Researcher: The target is a 4Fe-4S ferredoxin-type domain-containing protein: MAKVVIDELRCKGCALCTAACPHGLLQLRRTISRQGFFPVELSSDKQDRCTSCALCAQMCPDLAISVFRKKKSE

The starting design is an antibody Fv: VH: EVQLVQSGAEVKKPGSSVKVSCKASGYTIRSYRYSWVRQAPGQGLEWMGVILPLFGIINYAQKFQGRVTITADESTSTAYMELSSLRSEDTAVYYCARGQLSRGVTLAYWGQGTLVTVSS VL: NFMLTQPHSVSESPGKTVTISCTRSSGSIDSYSVQWYQQRPGSAPTTVIYENSERMSGVPDRFSGSIDSSSNSASLTISGLKTEDEADYYCQSAGDEPWTYVFGGGTKLTVL

Predicted structure:
């Protein structure tokens, strides 16, 4: 399960969360959503660098970001 | 156009402090990261610290432990870096650099640099 | 934190292609995005590449960036070299410590 999940139906692409990530892991997607925005994404190959600090979710004015703790080897 | 205008060159004596300003033209600085990077003569770029005013985030490189203070004044759109207990090794050009939303930890825009000379 | 190691200098003739490497000392180069900056003599740095391979606005398409996971390195490639490309080039990424930045040592490019 990914540590960071973005709801593209809520995300309007304001990009504030990209500044809030201590490791700079988030970026805007380069393809437009059905809502007409470029939502943020965290690629699957960078999910392991996430420390689940949730600063990105706290910054999000659209409540589009959920942060979880991922269990290893289950 | 994004412009970062820094304060002028300074000549300082060892043991003193310097405070360099970095004014951002025509916008609030609240949502952007501002980093300070210095470059001693003939040397590479050395990161000193970062501020993100919106969240009150301030972090310093370990090398500048206890000597650097980075602040921001949102009302004047100005970031500041103060370096204390100056030594001759602190002679360098000091740059401010602003991040850009959606571009992670990119230092997208750079000030013109401020030469600080520390001489006895 | 880790180090980013660049060659001290590289040189090549006008019209040719040069590649500048940026090798990460520990951990994976894939962990964080790599940026590239150009600094001409007497000038402030400017951003040429961000997010591994994206060009900043106004940067010619002869500048390209890439990642090689097998060598644990990033590369800046400049094709069709011009004399104005003579500069110092720095790679940079986030560090493993939160809110930190890591710069490579810099590479002086000479166009002969």
């Amino acid at each position: 399960m990914a540590k960071v999940v973005i709801d593209e139906l809520r995300c309007k692409g304001c990009a504030l969360c990209t500044a809030a990530c201590p490791h700079g892991l988030l970026q805007l997607r380069r393809t437009i959503s059905r809502q007409g925005f470029f939502p943020v994404e965290l690629s699957s190959d960078k999910q392991d660098r996430c420390t689940s600090c949730a600063l990105c979710a706290q910054m999000c004015p659209d409540l589009a970001i959920s942060v979880f703790r991922k269990k290893k080897s289950e | 156009e994004v412009q970062l205008v820094q304060s002028g060159a300074e000549v300082k004596k060892p043991g003193s402090s310097v405070k360099v300003s970095c004014k951002a033209s025509g916008y609030t600085i609240r949502s952007y990261r501002y980093s300070w990077v210095r470059q001693a003569p003939g040397q590479g770029l050395e990161w000193m610290g970062v501020i993100l005013p919106l969240f009150g985030i301030i972090n310093y490189a370990q090398k500048f432990q206890g000597r650097v203070t980075i602040t921001a004044d949102e009302s004047t759109s100005t970031a500041y870096m103060e370096l204390s207990s100056l030594r001759s090794e602190d002679t360098a050009v000091y740059y401010c650099a602003r991040g850009q939303l959606s571009r992670g930890v990119t230092l997208a825009y750079w000030g013109q640099g401020t030469l600080v000379t520390v001489s006895s | 934190n880790f180090m980013l190691t660049q060659p001290h200098s590289v040189s090549e003739s006008p019209g040719k292609t040069v590649t500048i490497s940026c090798t990460r000392s520990s951990g994976s180069i894939d962990s964080y995005s790599v940026q590239w900056y150009q600094q001409r003599p007497g000038s402030a740095p400017t951003t040429v590449i961000y997010e591994n391979s994206e060009r900043m606005s106004g940067v010619p398409d002869r500048f390209s960036g890439s990642i090689d996971s097998s060598s644990n390195s990033a590369s800046l490639t400049i094709s069709g070299l011009k004399t104005e490309d003579e500069a110092d080039y720095y790679c940079q990424s986030a560090g493993d410590e939160p809110w930190t930045y890591v710069f490579g040592g810099g590479t002086k490019l000479t166009v002969l």

How does it sit?

Modeller: All structures and binding changes here are computed, with no measurement to confirm them. Numbering is sequential along each chain.

Heavy-chain Arg33 hydrogen-bonds to the backbone of target Ala19 and Cys21. CDR-H2 covers target Ala19, Leu55, Gln58 and Met59, all helical, while CDR-H3 meets target Ala15, Leu16, Thr18 and Leu28. CDR-L1 and CDR-L3 surround the target's His23 loop, and light-chain Glu51 and Glu54 form salt bridges with target Arg30.

Researcher: What do heavy-chain V105Y and light-chain G95S and D96I do?

Modeller: They are predicted to weaken binding. In CDR-L3, light-chain Gly95 donates or accepts a backbone hydrogen bond at target His23, which the other edited residues only graze. The design has no reliable pose, so the cause is unclear.

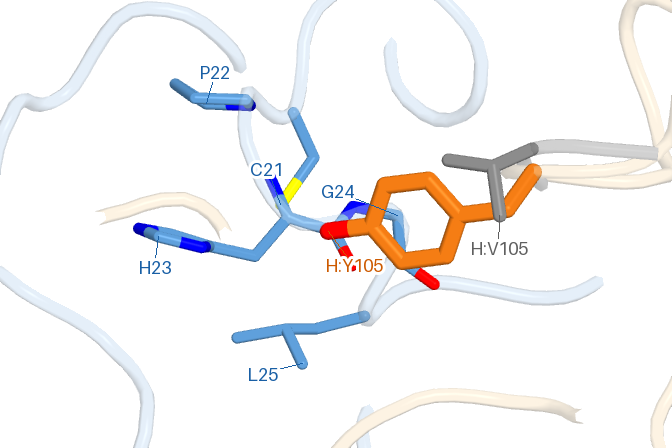
Heavy-chain V105Y overlaid on the baseline pose, with the old side chain gray, the new orange and target Cys21 to Leu25 blue. Dashes in these pictures mark polar contacts in a single prediction; the text goes by what most predictions agree on, which may be fewer bonds.

Researcher: And heavy-chain F55H, in CDR-H2?

Modeller: Predicted binding is about the same. Phenylalanine lies against target Leu55, Gln58 and Met59, and histidine against target Ala20 and Met59. Either flat ring apparently suits this patch, and the baseline keeps phenylalanine.

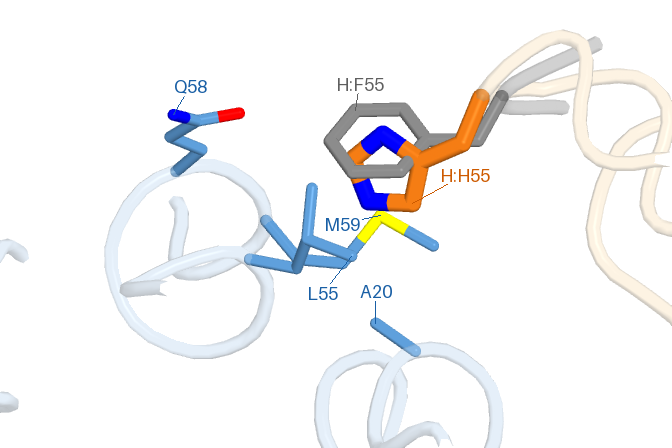
Heavy-chain F55H with target Ala20, Leu55, Gln58 and Met59.

Researcher: Heavy-chain R33L and V105L with light-chain W99V?

Modeller: Predicted binding is much weaker. Leucine cannot make heavy-chain Arg33's hydrogen bonds, and valine lacks the broad ring that light-chain Trp99 lays on target Ala20 and Pro22. Either loss could matter, though the new contacts are uncertain.

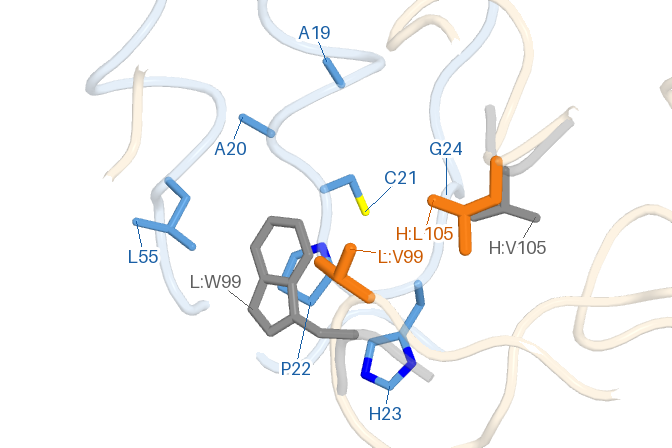
Light-chain W99V and heavy-chain V105L overlaid on the baseline pose, near target Ala19 to Gly24.

Researcher: Heavy-chain V105N with light-chain Y32W?

Modeller: Predicted binding hardly changes, so the baseline stays. The CDR-H3 asparagine hydrogen-bonds to target His23's backbone, and the CDR-L1 tryptophan retains tyrosine's packing on target His23, Leu25 and Arg49. Shifts elsewhere may cancel out: target Lys46, for example, gains a salt bridge with light-chain Glu51 but loses its bond to light-chain Ser33.

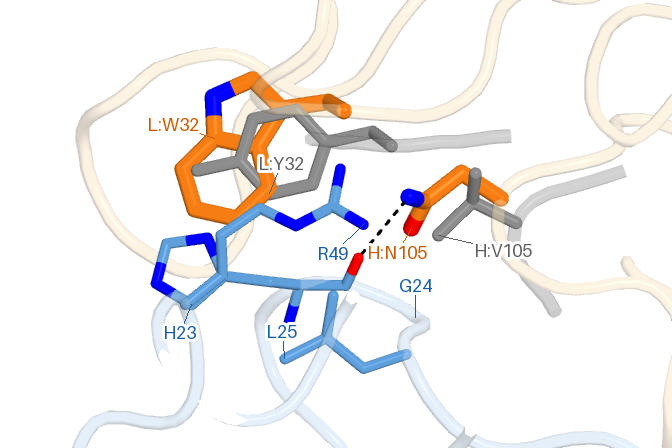
Light-chain Y32W and heavy-chain V105N with target His23, Leu25 and Arg49.

Researcher: Heavy-chain R103N with light-chain Y32V and P98H?

Modeller: These are predicted to weaken binding greatly. Heavy-chain Arg103 only brushes target Thr18, whereas light-chain Tyr32 and Pro98 both rest on target His23. Disturbed packing there is plausible, but no dependable pose shows it.

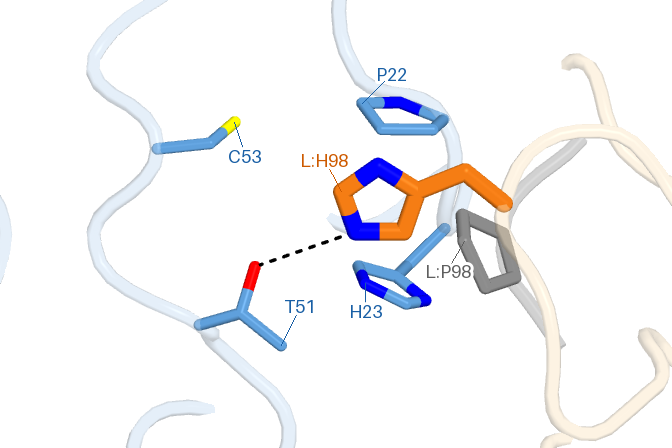
Light-chain P98H with target Pro22 and His23.

Researcher: What about heavy-chain S102R, in CDR-H3?

Modeller: Predicted binding is far weaker. Serine hydrogen-bonds through its backbone to target Thr18 and touches target Leu28. Arginine's placement is uncertain, but it may be too bulky for such a close approach.

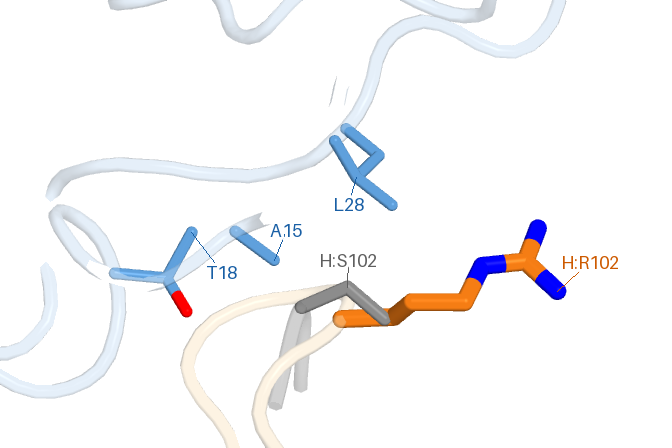
Heavy-chain S102R with target Ala15, Thr18 and Leu28.

Researcher: Light-chain W99L, in CDR-L3?

Modeller: This alone is predicted to weaken binding sharply. Tryptophan covers target Ala20 and Pro22 and bonds backbone to backbone with the latter. The new pose is unresolved; leucine probably offers too little flat surface to replace the ring.

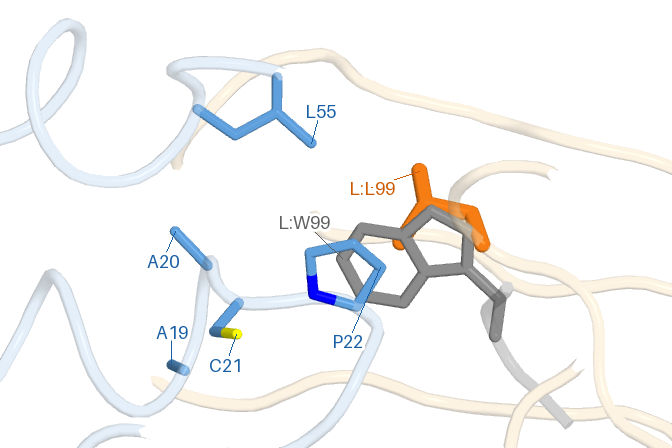
Light-chain W99L with target Ala20, Pro22 and Leu55.

Researcher: Heavy-chain R33Y with light-chain S33G?

Modeller: Predicted binding becomes much weaker, with no settled pose. Tyrosine is unlikely to reproduce the CDR-H1 arginine's bonds to the target backbone, and glycine lacks the hydroxyl with which serine can bond to target Lys46.

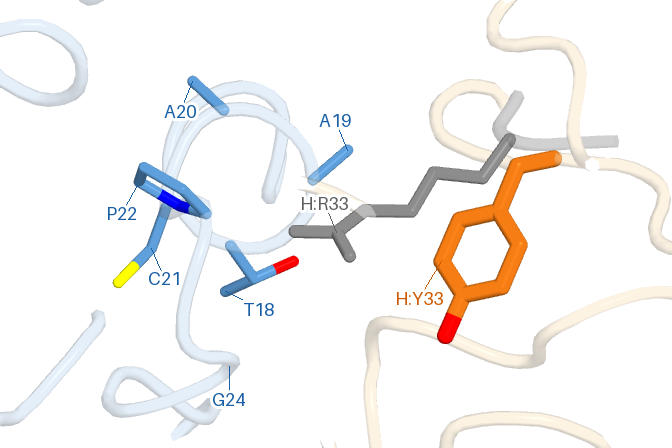
Heavy-chain R33Y with target Ala19 and Cys21.

Researcher: Heavy-chain R33K and L54I?

Modeller: The pair is predicted to weaken binding severely, and its contacts are uncertain. Lysine keeps the charge but lacks arginine's forked array of hydrogen-bond donors. Isoleucine also changes the shape of a side chain that met target Met59, so the effects cannot be separated.

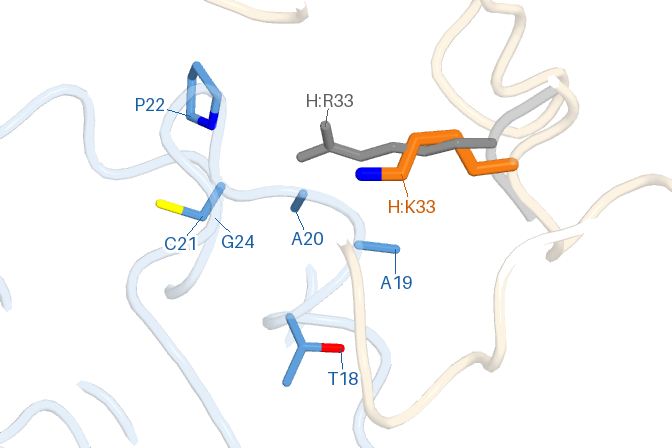
Heavy-chain R33K with target Ala19 and Cys21.

Researcher: Heavy-chain L101F with light-chain S33T and P98A?

Modeller: Predicted binding is weaker. In the baseline, the CDR-H3 leucine sits against target Ala15 and Leu16, the serine bonds to target Lys46 and the proline touches target His23. Each edit alters size more than polarity, suggesting poorer fit, though the pose is unreliable.

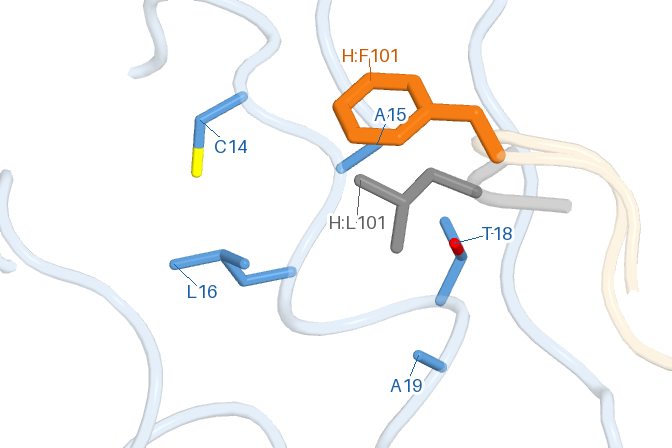
Heavy-chain L101F with target Ala15 and Leu16.

Researcher: Heavy-chain R33N with light-chain Y32R and S33W?

Modeller: Predicted binding is far weaker, and the design cannot be placed with confidence. Asparagine may fall short of the target backbone, the new arginine could repel target Arg49, and tryptophan could crowd target Lys46.

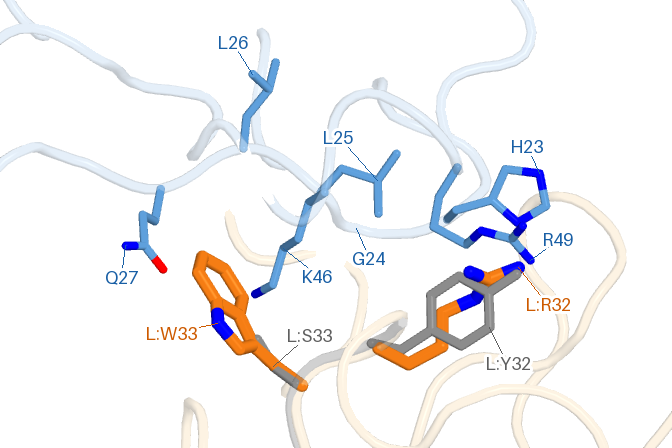
Light-chain Y32R and S33W overlaid on the baseline pose, near target His23, Lys46 and Arg49.

Researcher: Light-chain A94P, in CDR-L3?

Modeller: On this baseline, it is predicted to weaken binding greatly. Alanine rests against target His23. Proline restricts the backbone, but without a trustworthy pose the contacts do not explain the loss.

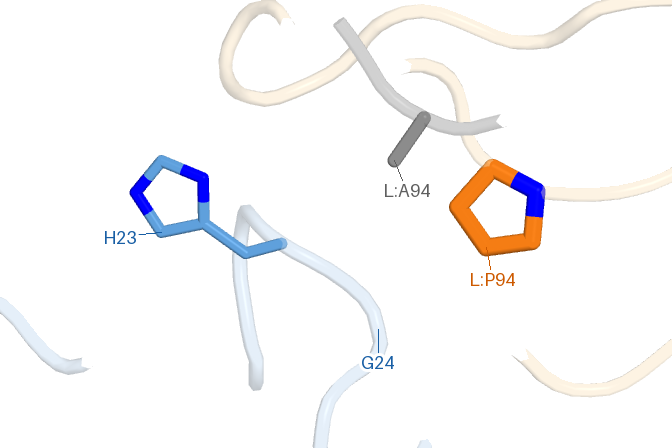
Light-chain A94P with target His23 and Gly24.

Researcher: What about heavy-chain S102G?

Modeller: Predicted binding is much stronger, and this becomes the baseline. Glycine keeps the backbone bond to target Thr18 while giving up contact with target Leu28. Taken with the arginine result, this suggests that the loop benefits from less bulk or more backbone freedom.

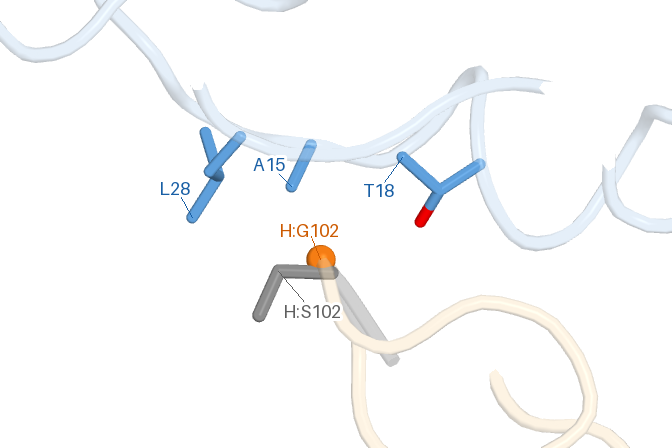
Heavy-chain S102G with target Ala15, Thr18 and Leu28.

Researcher: Heavy-chain R33G and G104L with light-chain E51D?

Modeller: Together they are predicted to weaken binding severely, leaving the pose undetermined. The arginine's bonding groups disappear, leucine adds bulk where glycine skimmed target Gly24 and Leu26, and the shorter CDR-L2 aspartate may struggle to reach target Arg30.

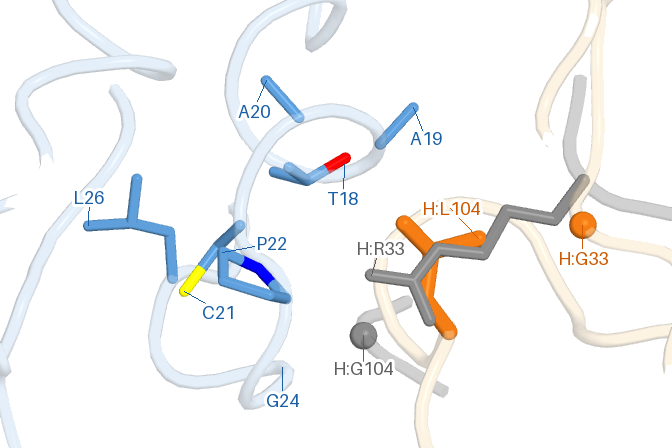
Heavy-chain R33G and G104L with target Ala19, Cys21, Gly24 and Leu26.

Researcher: Heavy-chain R33M by itself?

Modeller: Predicted binding is much weaker, which isolates this position's importance. No clear pose emerges, but methionine is long and has no side-chain donors, so the lost bonds to target Ala19 and Cys21 are a likely cause.

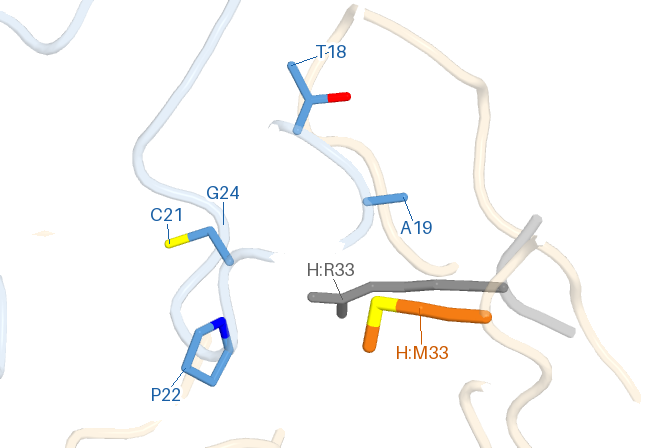
Heavy-chain R33M with target Ala19 and Cys21.

Researcher: Heavy-chain L52Y and V105S?

Modeller: This design is predicted to weaken binding. The CDR-H2 tyrosine meets target Ala19 as leucine did, and serine, like valine, only grazes target His23 and Gly24. Light-chain Trp99 even gains contact with target Cys21, so the contacts leave the decline unexplained.

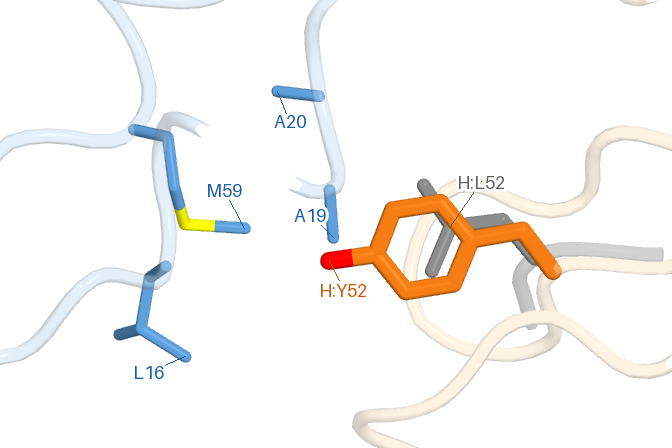
Heavy-chain L52Y with target Ala19, Ala20 and Met59.

Researcher: Heavy-chain S31Y with light-chain S33N?

Modeller: They are predicted to strengthen binding, and both join the baseline. The CDR-H1 tyrosine packs against target Leu16, which serine scarcely reached. The CDR-L1 asparagine, whose amide can both donate and accept hydrogen bonds, keeps the bond to target Lys46 and also reaches target Gln27. Either edit or both could be responsible.

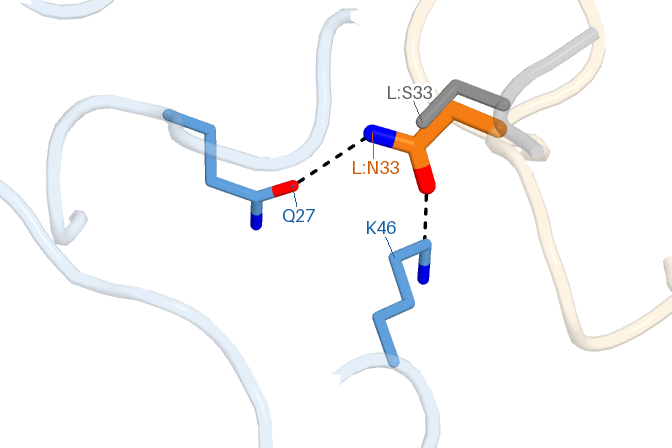
Light-chain S33N with target Gln27 and Lys46.

Researcher: Heavy-chain L54T and G99N with light-chain A94P?

Modeller: Predicted binding is stronger, and all three carry forward. Threonine retains contact with target Met59 and proline with target His23. The CDR-H3 asparagine brushes target Ala19, where glycine had no steady partner. Elsewhere, heavy-chain Phe55 trades target Ala20 for Gln58, heavy-chain Val105 settles on target Gly24, and light-chain Trp99 reaches target Leu55. Proline alone was strongly unfavorable earlier, so its effect seems to depend on the surrounding sequence.

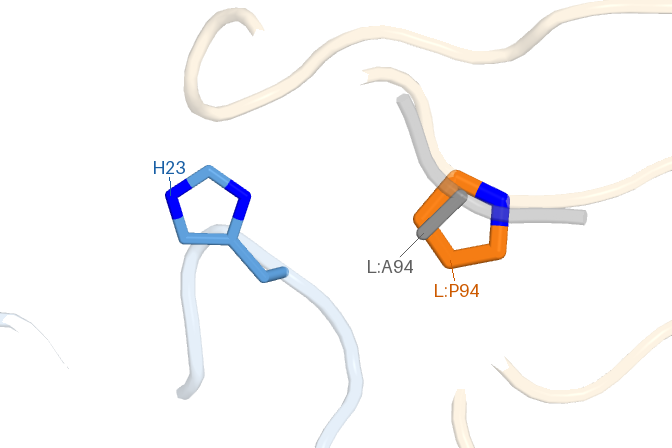
Light-chain A94P with target His23.

Researcher: Which design is best overall?

Modeller: This last one, with far stronger predicted binding than the start. It carries heavy-chain S31Y, L54T, G99N and S102G, and light-chain S33N and A94P: VH: EVQLVQSGAEVKKPGSSVKVSCKASGYTIRYYRYSWVRQAPGQGLEWMGVILPTFGIINYAQKFQGRVTITADESTSTAYMELSSLRSEDTAVYYCARNQLGRGVTLAYWGQGTLVTVSS VL: NFMLTQPHSVSESPGKTVTISCTRSSGSIDSYNVQWYQQRPGSAPTTVIYENSERMSGVPDRFSGSIDSSSNSASLTISGLKTEDEADYYCQSPGDEPWTYVFGGGTKLTVL

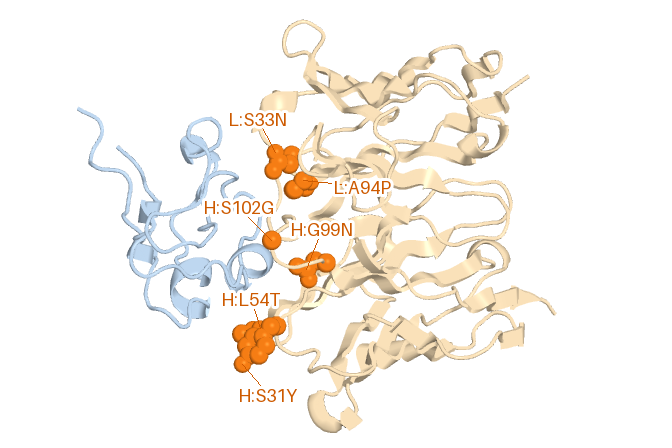
The final complex, with the target pale blue, the binder pale orange and side chains that differ from the start as orange spheres.

Researcher: What does this target want from a binder?

Modeller: The predictions favor heavy-chain Arg33 to hydrogen-bond to the backbone of target Ala19 and Cys21, light-chain Trp99's broad ring over target Ala20 and Pro22, and tiny heavy-chain Gly102 beside target Thr18. Single edits support each of these.

Less directly, they favor rings at heavy-chain 31 against target Leu16, heavy-chain 55 against target Met59 and light-chain 32 against target His23, plus an amide at light-chain 33 for target Gln27 and Lys46. The best design also retains light-chain Glu51 and Glu54 opposite target Arg30.

They argue against replacing heavy-chain Arg33, shrinking light-chain Trp99, adding bulk at heavy-chain 102, or introducing light-chain Pro94 without the edits that accompany it here.